# Mutating a nanobody against a YlbF family regulator

A helical surface rich in glutamine and charged side chains poses an awkward chemical problem. Its polar groups are already well served by water, so a binder has to compensate for each one it buries while also fitting the nonpolar side chains among them. The target here, a YlbF family regulator from a Bacillota bacterium, presented such a surface.

Target sequence: MIKEKAAELAAAIKESEEYKGLQSARARVKLDPNASDLLDRLQLLQEKIIGLQQQGQAITQEVVEELRTLEGQMQLNLTLRHMVESQQKFEDLMDGVNQILAETLN

Starting nanobody: EVQLVESGGGLVQAGGSLRLSCAASGFDLSINKMGWYRQAPGKQRVVVASIKRSGRASYPDSVKGRFTISRDNAKNTVYLQMNSLKPEDTAVYYCAKYSLLSGIPLHWGQGTQVTVSS

Modelled complex:
């Protein structure tokens, strides 16, 4: 019974505007070479930052400045900006679902 | 250019209240996680509140129940309501804008001094 309800929830999530919008936005990024390149650079920098944090090392001002520059460029790329906004809307949906579970199982 | 300008700090007696404001410009507040940090003399800067785009807030135990972060996206402003203030809350308070992707603070304001007298 619990697994059946989980499958029903997953199906409802997949029918949501948030999920469909995110899948569409991701497909657009794959077709836009400038958006894809910028996203790759942002992801590489993010992996570097995570690595430094896991090693207990300080994030240098050079890394912070590079991140500021790349995020500024991302905000000016309409395809990538749309994808990030779609991702955020989907995360908000999932936060709402998780909040209901947390409050109920309290 | 991203700018964050804190205001509302000052001197207050223990048990009192202050409301800090962070005027934001140069970015879309509505899509950013925001936070308030504080730095006491000789100490590291630490988070005292954060707020997601959704409005969901998080607080460390030291201030939970006394501090409330909120956002007004129409005014491009973030607030920190501080109640039941204690002398250990004395610090410079900083508004922070988080990176959209990495979860680290990326931009800071100049800070506003809060002094709580006994």
């Amino acid at each position: 019974m619990i697994k059946e309800k989980a499958a029903e929830l997953a199906a409802a999530i997949k029918e949501s505007e948030e999920y469909k919008g995110l899948q569409s936005a991701r497909a657009r990024v794959k077709l836009d070479p400038n958006a894809s390149d910028l996203l790759d650079r942002l992801q590489l920098l993010q992996e570097k930052i995570i690595g430094l944090q896991q090693q207990g090392q300080a994030i240098t001002q050079e890394v912070v400045e590079e991140l500021r520059t790349l995020e500024g460029q991302m905000q000016l790329n309409l395809t990538l900006r749309h994808m990030v906004e779609s991702q955020q809307k989907f995360e908000d949906l999932m936060d709402g679902v998780n909040q209901i579970l947390a409050e109920t199982l309290n | 250019e991203v700018q964050l300008v804190e205001s509302g700090g000052g001197l207050v007696q223990a048990g009192g209240s202050l409301r800090l404001s962070c005027a934001a410009s140069g970015f879309d507040l509505s899509i950013n996680k925001m936070g308030w940090y504080r730095q006491a003399p000789g100490k590291q800067r630490v988070v005292v509140a954060s707020i997601k785009r959704s409005g969901r807030a998080s607080y460390p135990d030291s201030v939970k129940g006394r501090f409330t972060i909120s956002r007004d996206n129409a005014k491009n402003t973030v607030y920190l309501q501080m109640n039941s203030l204690k002398p250990e809350d004395t610090a410079v308070y900083y508004c922070a804008k988080y990176s959209l992707l990495s979860g680290i603070p990326l931009h800071w304001g100049q800070g506003t001094q809060v002094t709580v007298s006994s």

All structures and outcomes were computed, and none was checked by experiment. Residues are numbered sequentially along each chain, without an antibody numbering scheme.

In the starting model, the nanobody's CDR3 lay across the target's Leu42, Ile49, Leu67 and Met74 and hydrogen-bonded to Gln46, Arg68 and Glu71. CDR1 reached the target's Gln88, and CDR2 faced the acidic helical stretch from there to Gln99.

## Aspartate in place of Arg56

With aspartate in place of Arg56 in CDR2, predicted binding was much weaker. The arginine had rested against the target's Gln99 and hydrogen-bonded to it, whereas the mutant could not be placed reliably on the target. A carboxylate near the target's Asp95 may have been repelled. Arg56 stayed.

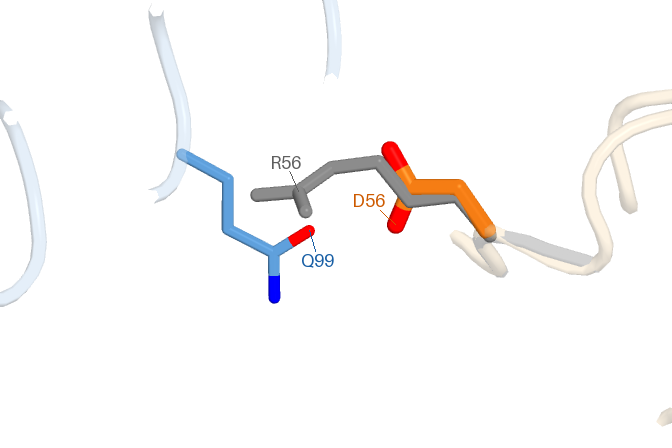
Aspartate (orange) in place of Arg56 (gray) is laid onto the earlier design's pose, with the target's Gln99 in blue. Only one of the repeated predictions is pictured each time, with dashes for its possible hydrogen bonds; the discussion ignores those that don't recur across predictions.

## Aspartate in place of Ile31

Aspartate in place of Ile31 in CDR1 left predicted binding about the same. The isoleucine's backbone had hydrogen-bonded to the target's Gln88, which the aspartate only grazed. The contacts did not show why this loss was tolerated, and the mutation was not kept.

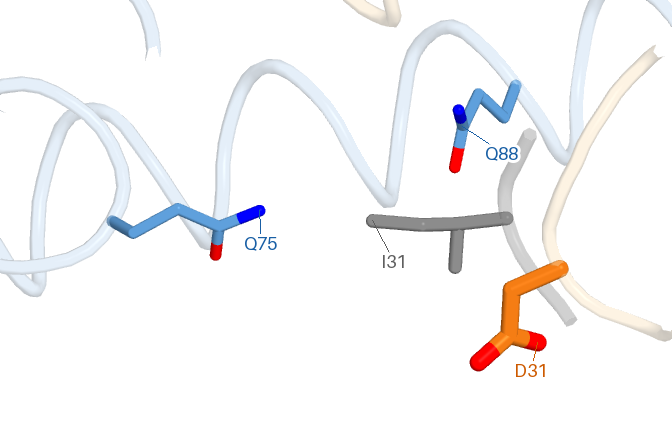
Aspartate in place of Ile31 is shown with the target's Gln75 and Gln88.

## Leucine in place of Ser102

Putting leucine in place of Ser102 in CDR3 made little difference to predicted binding. Serine had only skimmed the target's Gln46, Ile49 and Leu67. Leucine settled against Gln46 and Leu67, but the nanobody's neighbouring Leu101 lost its backbone hydrogen bond to Gln46. Gain and loss may have cancelled, and the serine remained.

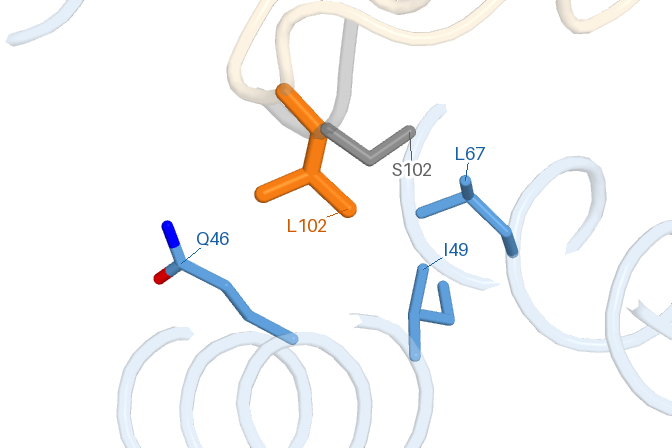
Leucine in place of Ser102 appears beside the target's Gln46, Ile49 and Leu67.

## Asparagine in place of Ser99

The mutant with asparagine in place of Ser99 in CDR3 had weaker predicted binding and was set aside. Serine had hydrogen-bonded to the target's Glu71, and with asparagine no dependable binding arrangement emerged. An amide can also donate a hydrogen bond, so the trouble may have been its greater bulk and reach.

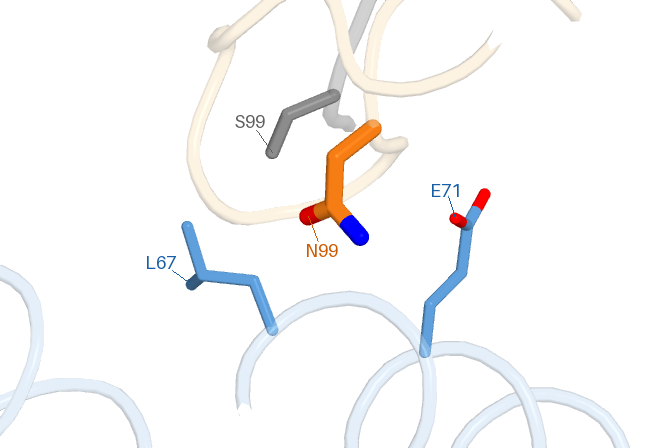
Asparagine in place of Ser99 is drawn with the target's Leu67 and Glu71.

## Arginine in place of Ser54

With arginine in place of Ser54 in CDR2, predicted binding was essentially unchanged. Where serine had hardly met the target's Asp92, arginine lay against it and formed a salt bridge, and the nanobody's Leu106 gained contact with the target's Glu71. Exposed ion pairs often barely repay the cost of shedding water, which may have applied here. The starting design remained the best design so far.

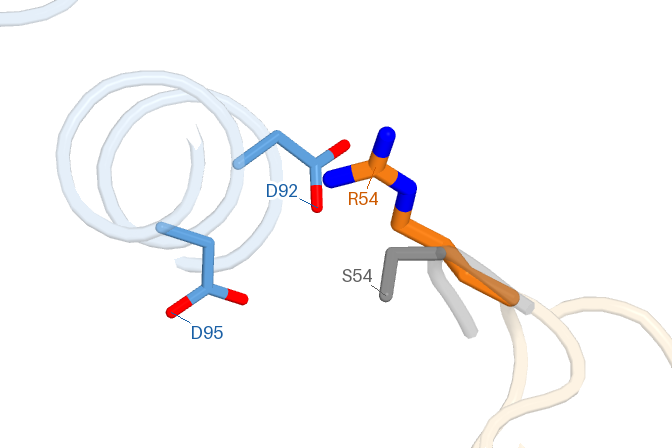
Arginine in place of Ser54 is shown with the target's Asp92 and Asp95.

## Threonine in place of Leu101

Threonine in place of Leu101 in CDR3 made predicted binding stronger. Leucine had leaned on the target's Leu42 while its backbone hydrogen-bonded to Gln46 and Glu71. Of these contacts, threonine kept the backbone bond to Glu71, and it added a bond to the same glutamate through its hydroxyl. Elsewhere, the nanobody's Arg53 lost its hydrogen bond to the backbone of the target's Gln88.

A carboxylate covered by a loop needs donors to replace water, and supplying one probably outweighed the losses. This mutant became the best design so far.

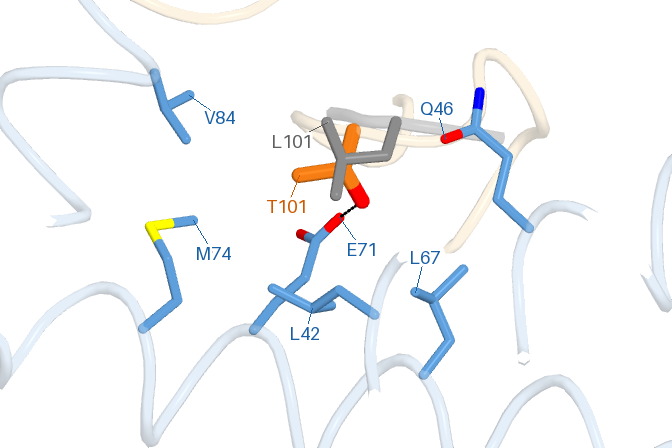
Threonine in place of Leu101 appears among the target's Leu42, Gln46, Leu67, Glu71, Met74 and Val84.

## Tyrosine in place of Arg56

In the Thr101 design, tyrosine in place of Arg56 left predicted binding much as it was. This CDR2 arginine had lain along the target's Asp95 and Gln99 and hydrogen-bonded to the latter, while tyrosine merely brushed Gln99. Those contacts therefore seemed dispensable, suggesting that aspartate had suffered mainly from its negative charge. The tyrosine was not carried forward.

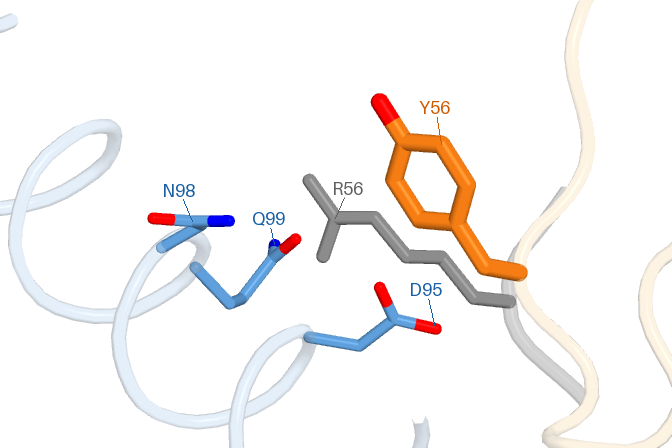
Tyrosine in place of Arg56 is drawn with the target's Asp95, Asn98 and Gln99.

## Alanine in place of Ser99

Alanine in place of Ser99 gave weaker predicted binding. Removing this CDR3 hydroxyl removed its hydrogen bond to the target's Glu71, and the nanobody's Thr101 lost its side-chain bond there too. Alanine packed against the target's Leu67, while Glu71 gained a salt bridge from the nanobody's Lys97 and contact with its Leu100. These were apparently poor substitutes for well-placed hydroxyls, and serine was retained.

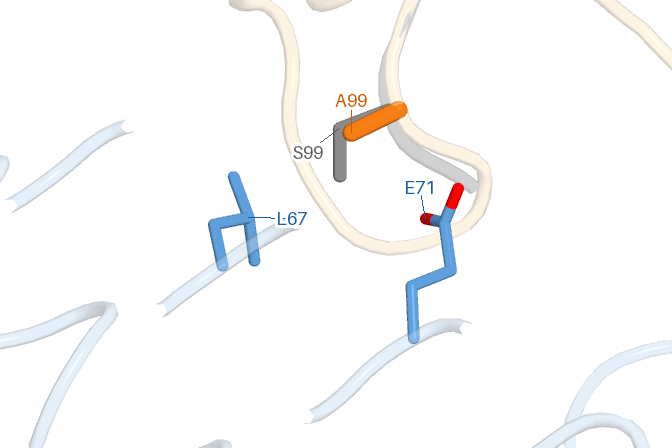
Alanine in place of Ser99 is shown with the target's Leu67 and Glu71.

## Threonine in place of Ser99

With threonine in place of Ser99, predicted binding became far weaker. Threonine has a hydroxyl that might have taken over serine's bond to the target's Glu71, yet the mutant found no convincing position on the target. Its branching methyl may have crowded the site or altered the shape of CDR3. Together with asparagine and alanine, this suggested a need for both small size and a hydroxyl, and Ser99 stayed.

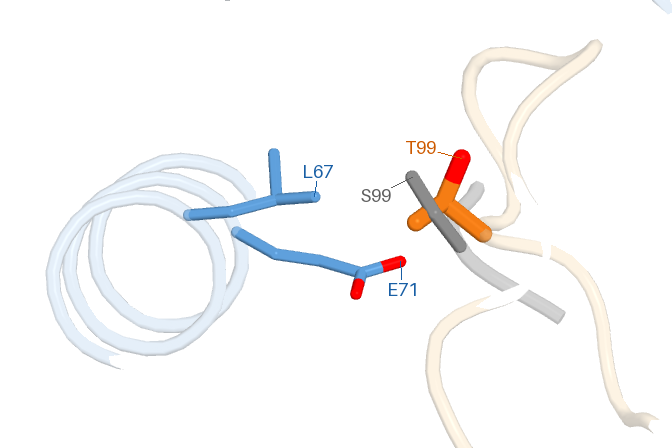
Threonine in place of Ser99 appears with the target's Leu67 and Glu71.

## Tyrosine in place of Arg53

Tyrosine in place of Arg53 in CDR2 led to stronger predicted binding. Arginine had rested on the target's Gln88 and formed a salt bridge with Asp92. Tyrosine gave up the bridge, kept the packing and hydrogen-bonded to the target's backbone at Gln88 and Lys89.

Other nanobody residues gained contacts too: Asp28 formed a salt bridge with the target's Arg81, Ser54 hydrogen-bonded to its Asp92, and Leu100 met its Val84. A rigid ring may have seated the nanobody better than a flexible chain. Tyr53 joined Thr101 in the best design so far.

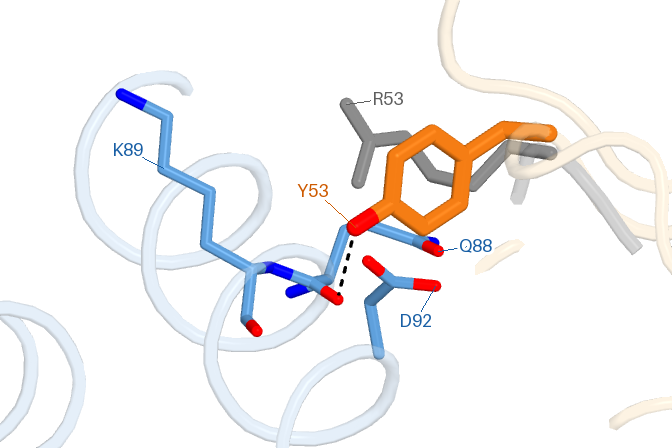
Tyrosine in place of Arg53 is drawn with the target's Gln88, Lys89 and Asp92.

## Lysine in place of Tyr53

For lysine in place of Tyr53, predicted binding was much weaker. Like the original arginine, lysine lay against the target's Gln88 and paired with Asp92, but tyrosine's bonds to the backbone were gone. The nanobody's Ser54, Leu100 and Thr101 also lost contacts with the target's Asp92, Val84 and Leu42, respectively. Complementary charge seemed to be worth less here than a ring, and tyrosine was kept.

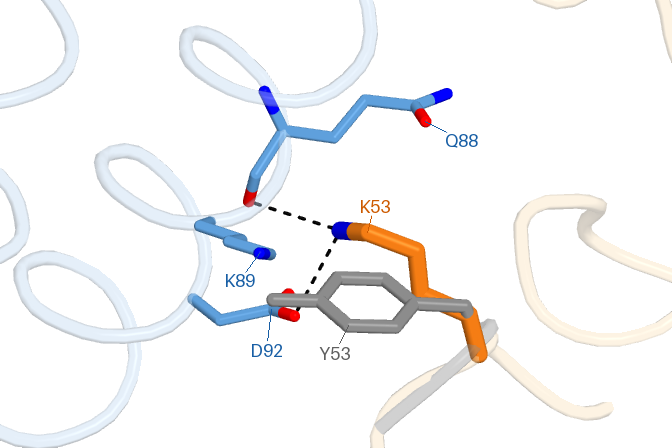
Lysine in place of Tyr53 is shown with the target's Gln88, Lys89 and Asp92.

## Leucine in place of Ser102, alongside Tyr53 and Thr101

In this background, leucine in place of Ser102 made predicted binding weaker. Serine's glancing contacts with the target's Gln46, Ile49, Leu67 and Glu71 gave way to firmer packing against Gln46 and Ile49. However, the nanobody's Thr101 came away from the target's Leu42, and its Ile104 from the target's Leu67. In both backgrounds leucine seemed to gain contacts at its CDR3 neighbours' expense, here at a net cost, and it was dropped.

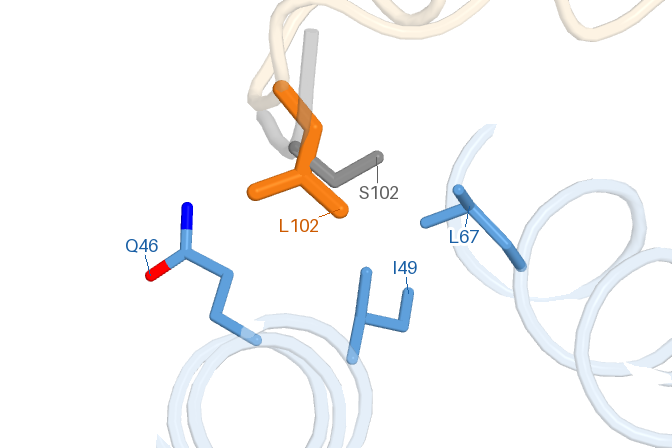
Leucine in place of Ser102 is drawn with the target's Gln46, Ile49 and Leu67.

## Tryptophan in place of Tyr53

The mutant carrying tryptophan in place of Tyr53 showed stronger predicted binding. Tyrosine's bonds to the target backbone disappeared, but the indole spread across the target's Gln88 and Glu91 and hydrogen-bonded to Asp92. The nanobody's Ser54 lost its own bond to that aspartate, and Thr101 lost contact with the target's Leu42. A broader ring with an NH donor probably suited this stretch, covering the carbon stems of polar side chains while serving a carboxylate. Trp53 was carried forward with Thr101.

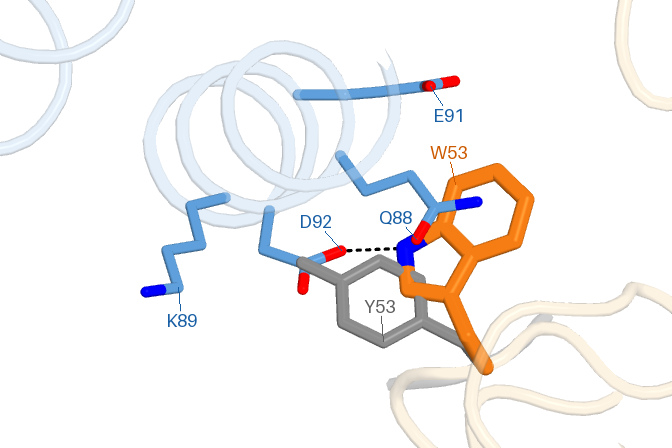
Tryptophan in place of Tyr53 appears with the target's Gln88, Lys89, Glu91 and Asp92.

## Arginine in place of Lys52

Arginine in place of Lys52 in CDR2 made predicted binding far weaker. Lysine had formed salt bridges with the target's Glu91 and Asp95. Arginine kept these and added Asp92, and the nanobody's Thr101 regained the target's Leu42, so the contacts did not explain the result. The bulkier guanidinium may have fitted poorly beside Trp53. Lysine stayed.

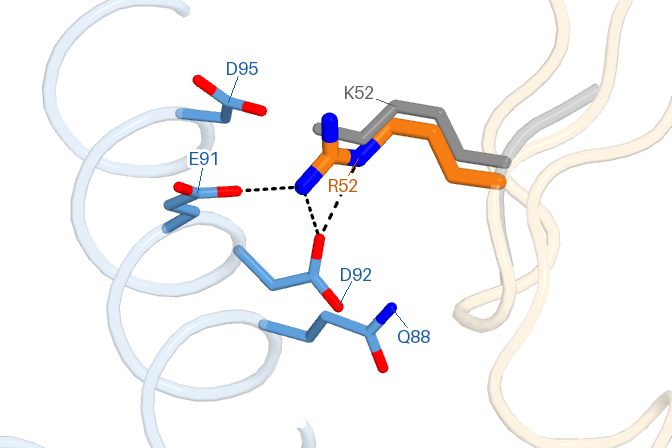
Arginine in place of Lys52 is shown with the target's Gln88, Glu91, Asp92 and Asp95.

## Valine in place of Leu29

With valine in place of Leu29 in CDR1, predicted binding was much weaker. Neither residue touched the target consistently, yet the target's Asp92 changed partners, losing its hydrogen bond from the nanobody's Trp53 and engaging Ser54 and Arg56 instead. Leucine may have supported the loops from within, in a way the shorter valine could not. The mutation was discarded.

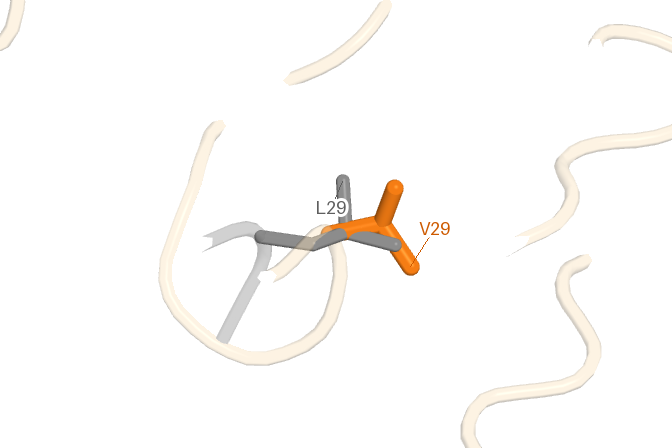
Valine in place of Leu29 is shown with no target residue near enough to draw.

## Tyrosine in place of Arg56, alongside Trp53 and Thr101

In the Trp53 design, tyrosine in place of Arg56 produced no real change in predicted binding. Arginine's hydrogen bond to the target's Gln99 vanished, and tyrosine made no lasting contact. That bond again appeared to contribute little, and the best design so far stood.

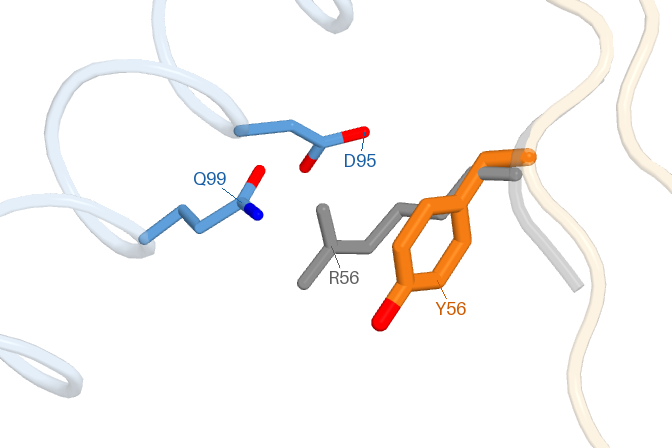
Tyrosine in place of Arg56 appears with the target's Asp95 and Gln99.

## Leucine in place of Trp53

Leucine in place of Trp53 resulted in weaker predicted binding. It still lay against the target's Gln88, but lacked the indole's packing with Glu91 and hydrogen bond to Asp92. The nanobody's Ile31 lost its backbone bond to Gln88, and its Leu100 and Thr101 drew away from the target's Gln75 and Met74, although Thr101 regained the target's Leu42. Hydrophobicity alone seemed insufficient, and tryptophan was retained.

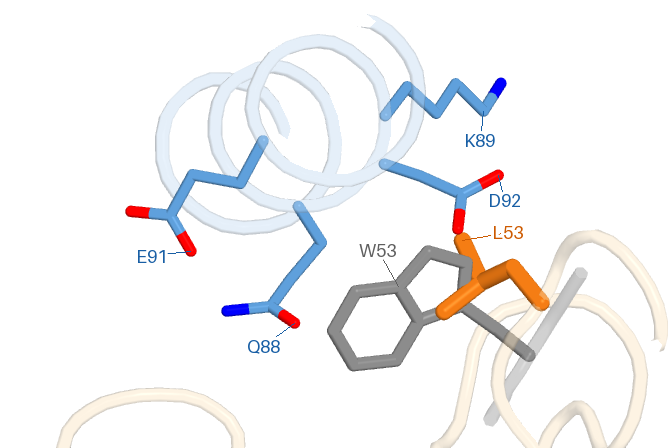
Leucine in place of Trp53 is drawn with the target's Gln88, Lys89, Glu91 and Asp92.

## Glutamate in place of Leu106

Putting glutamate in place of Leu106 in CDR3 left predicted binding far weaker. Leucine had nestled against the target's Leu67 and Arg68, with its backbone hydrogen-bonded to Arg68, while the mutant gave no trustworthy model of the complex. Despite the nearby arginine, this spot probably called for nonpolar packing, where a carboxylate would be costly to bury. Leu106 stayed.

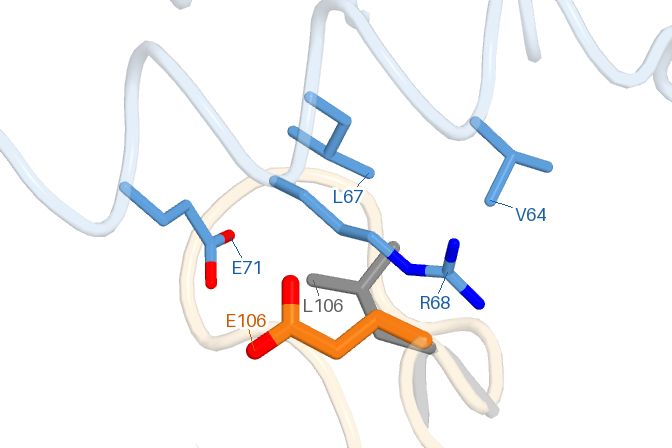
Glutamate in place of Leu106 is laid onto the earlier design's pose, with the target's Val64, Leu67, Arg68 and Glu71.

## Tryptophan in place of Arg53 with threonine in place of Leu101

The best design overall carried tryptophan in place of Arg53 and threonine in place of Leu101. Its predicted binding was much stronger than the starting nanobody's, although the interface was modelled with only moderate confidence.

Final sequence: EVQLVESGGGLVQAGGSLRLSCAASGFDLSINKMGWYRQAPGKQRVVVASIKWSGRASYPDSVKGRFTISRDNAKNTVYLQMNSLKPEDTAVYYCAKYSLTSGIPLHWGQGTQVTVSS

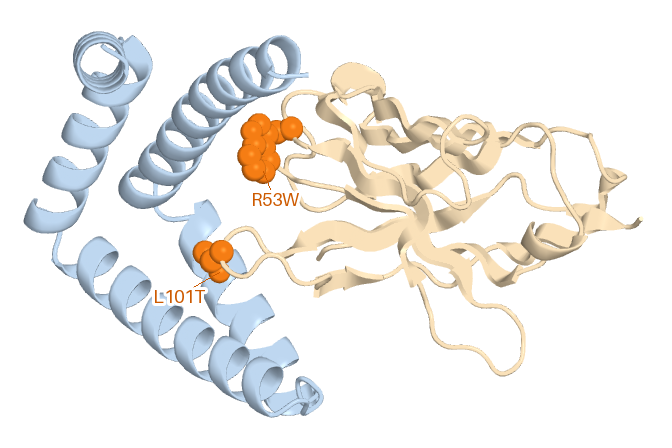
The whole final complex is shown with the target in pale blue, the nanobody in pale orange and the side chains that differ from the start as orange spheres.

## What this target wants from a binder

In CDR3, the predictions favored compact hydroxyl side chains around the target's Glu71, with serine at 99 and threonine at 101 supported by backbone hydrogen bonds. They also favored keeping Leu106 against the target's Leu67 and Arg68. The nanobody's Leu100, Ile104 and His107 supplied further packing, though none was tested by mutation.

In CDR2, the predictions favored an aromatic hydrogen-bond donor at 53, preferably tryptophan, against the target's Gln88, Glu91 and Asp92, and lysine at 52 paired with the target's Glu91 and Asp95. Nanobody positions 31 and 54 tolerated the mutations tried, and 56 accepted tyrosine.

They disfavored acidic side chains at nanobody positions 56 and 106, lysine or leucine at 53, every replacement tried for Ser99, and leucine at 102 once Tyr53 and Thr101 were present. Even the conservative mutations of Lys52 and Leu29 were costly, and an extra salt bridge was no reliable sign of stronger predicted binding.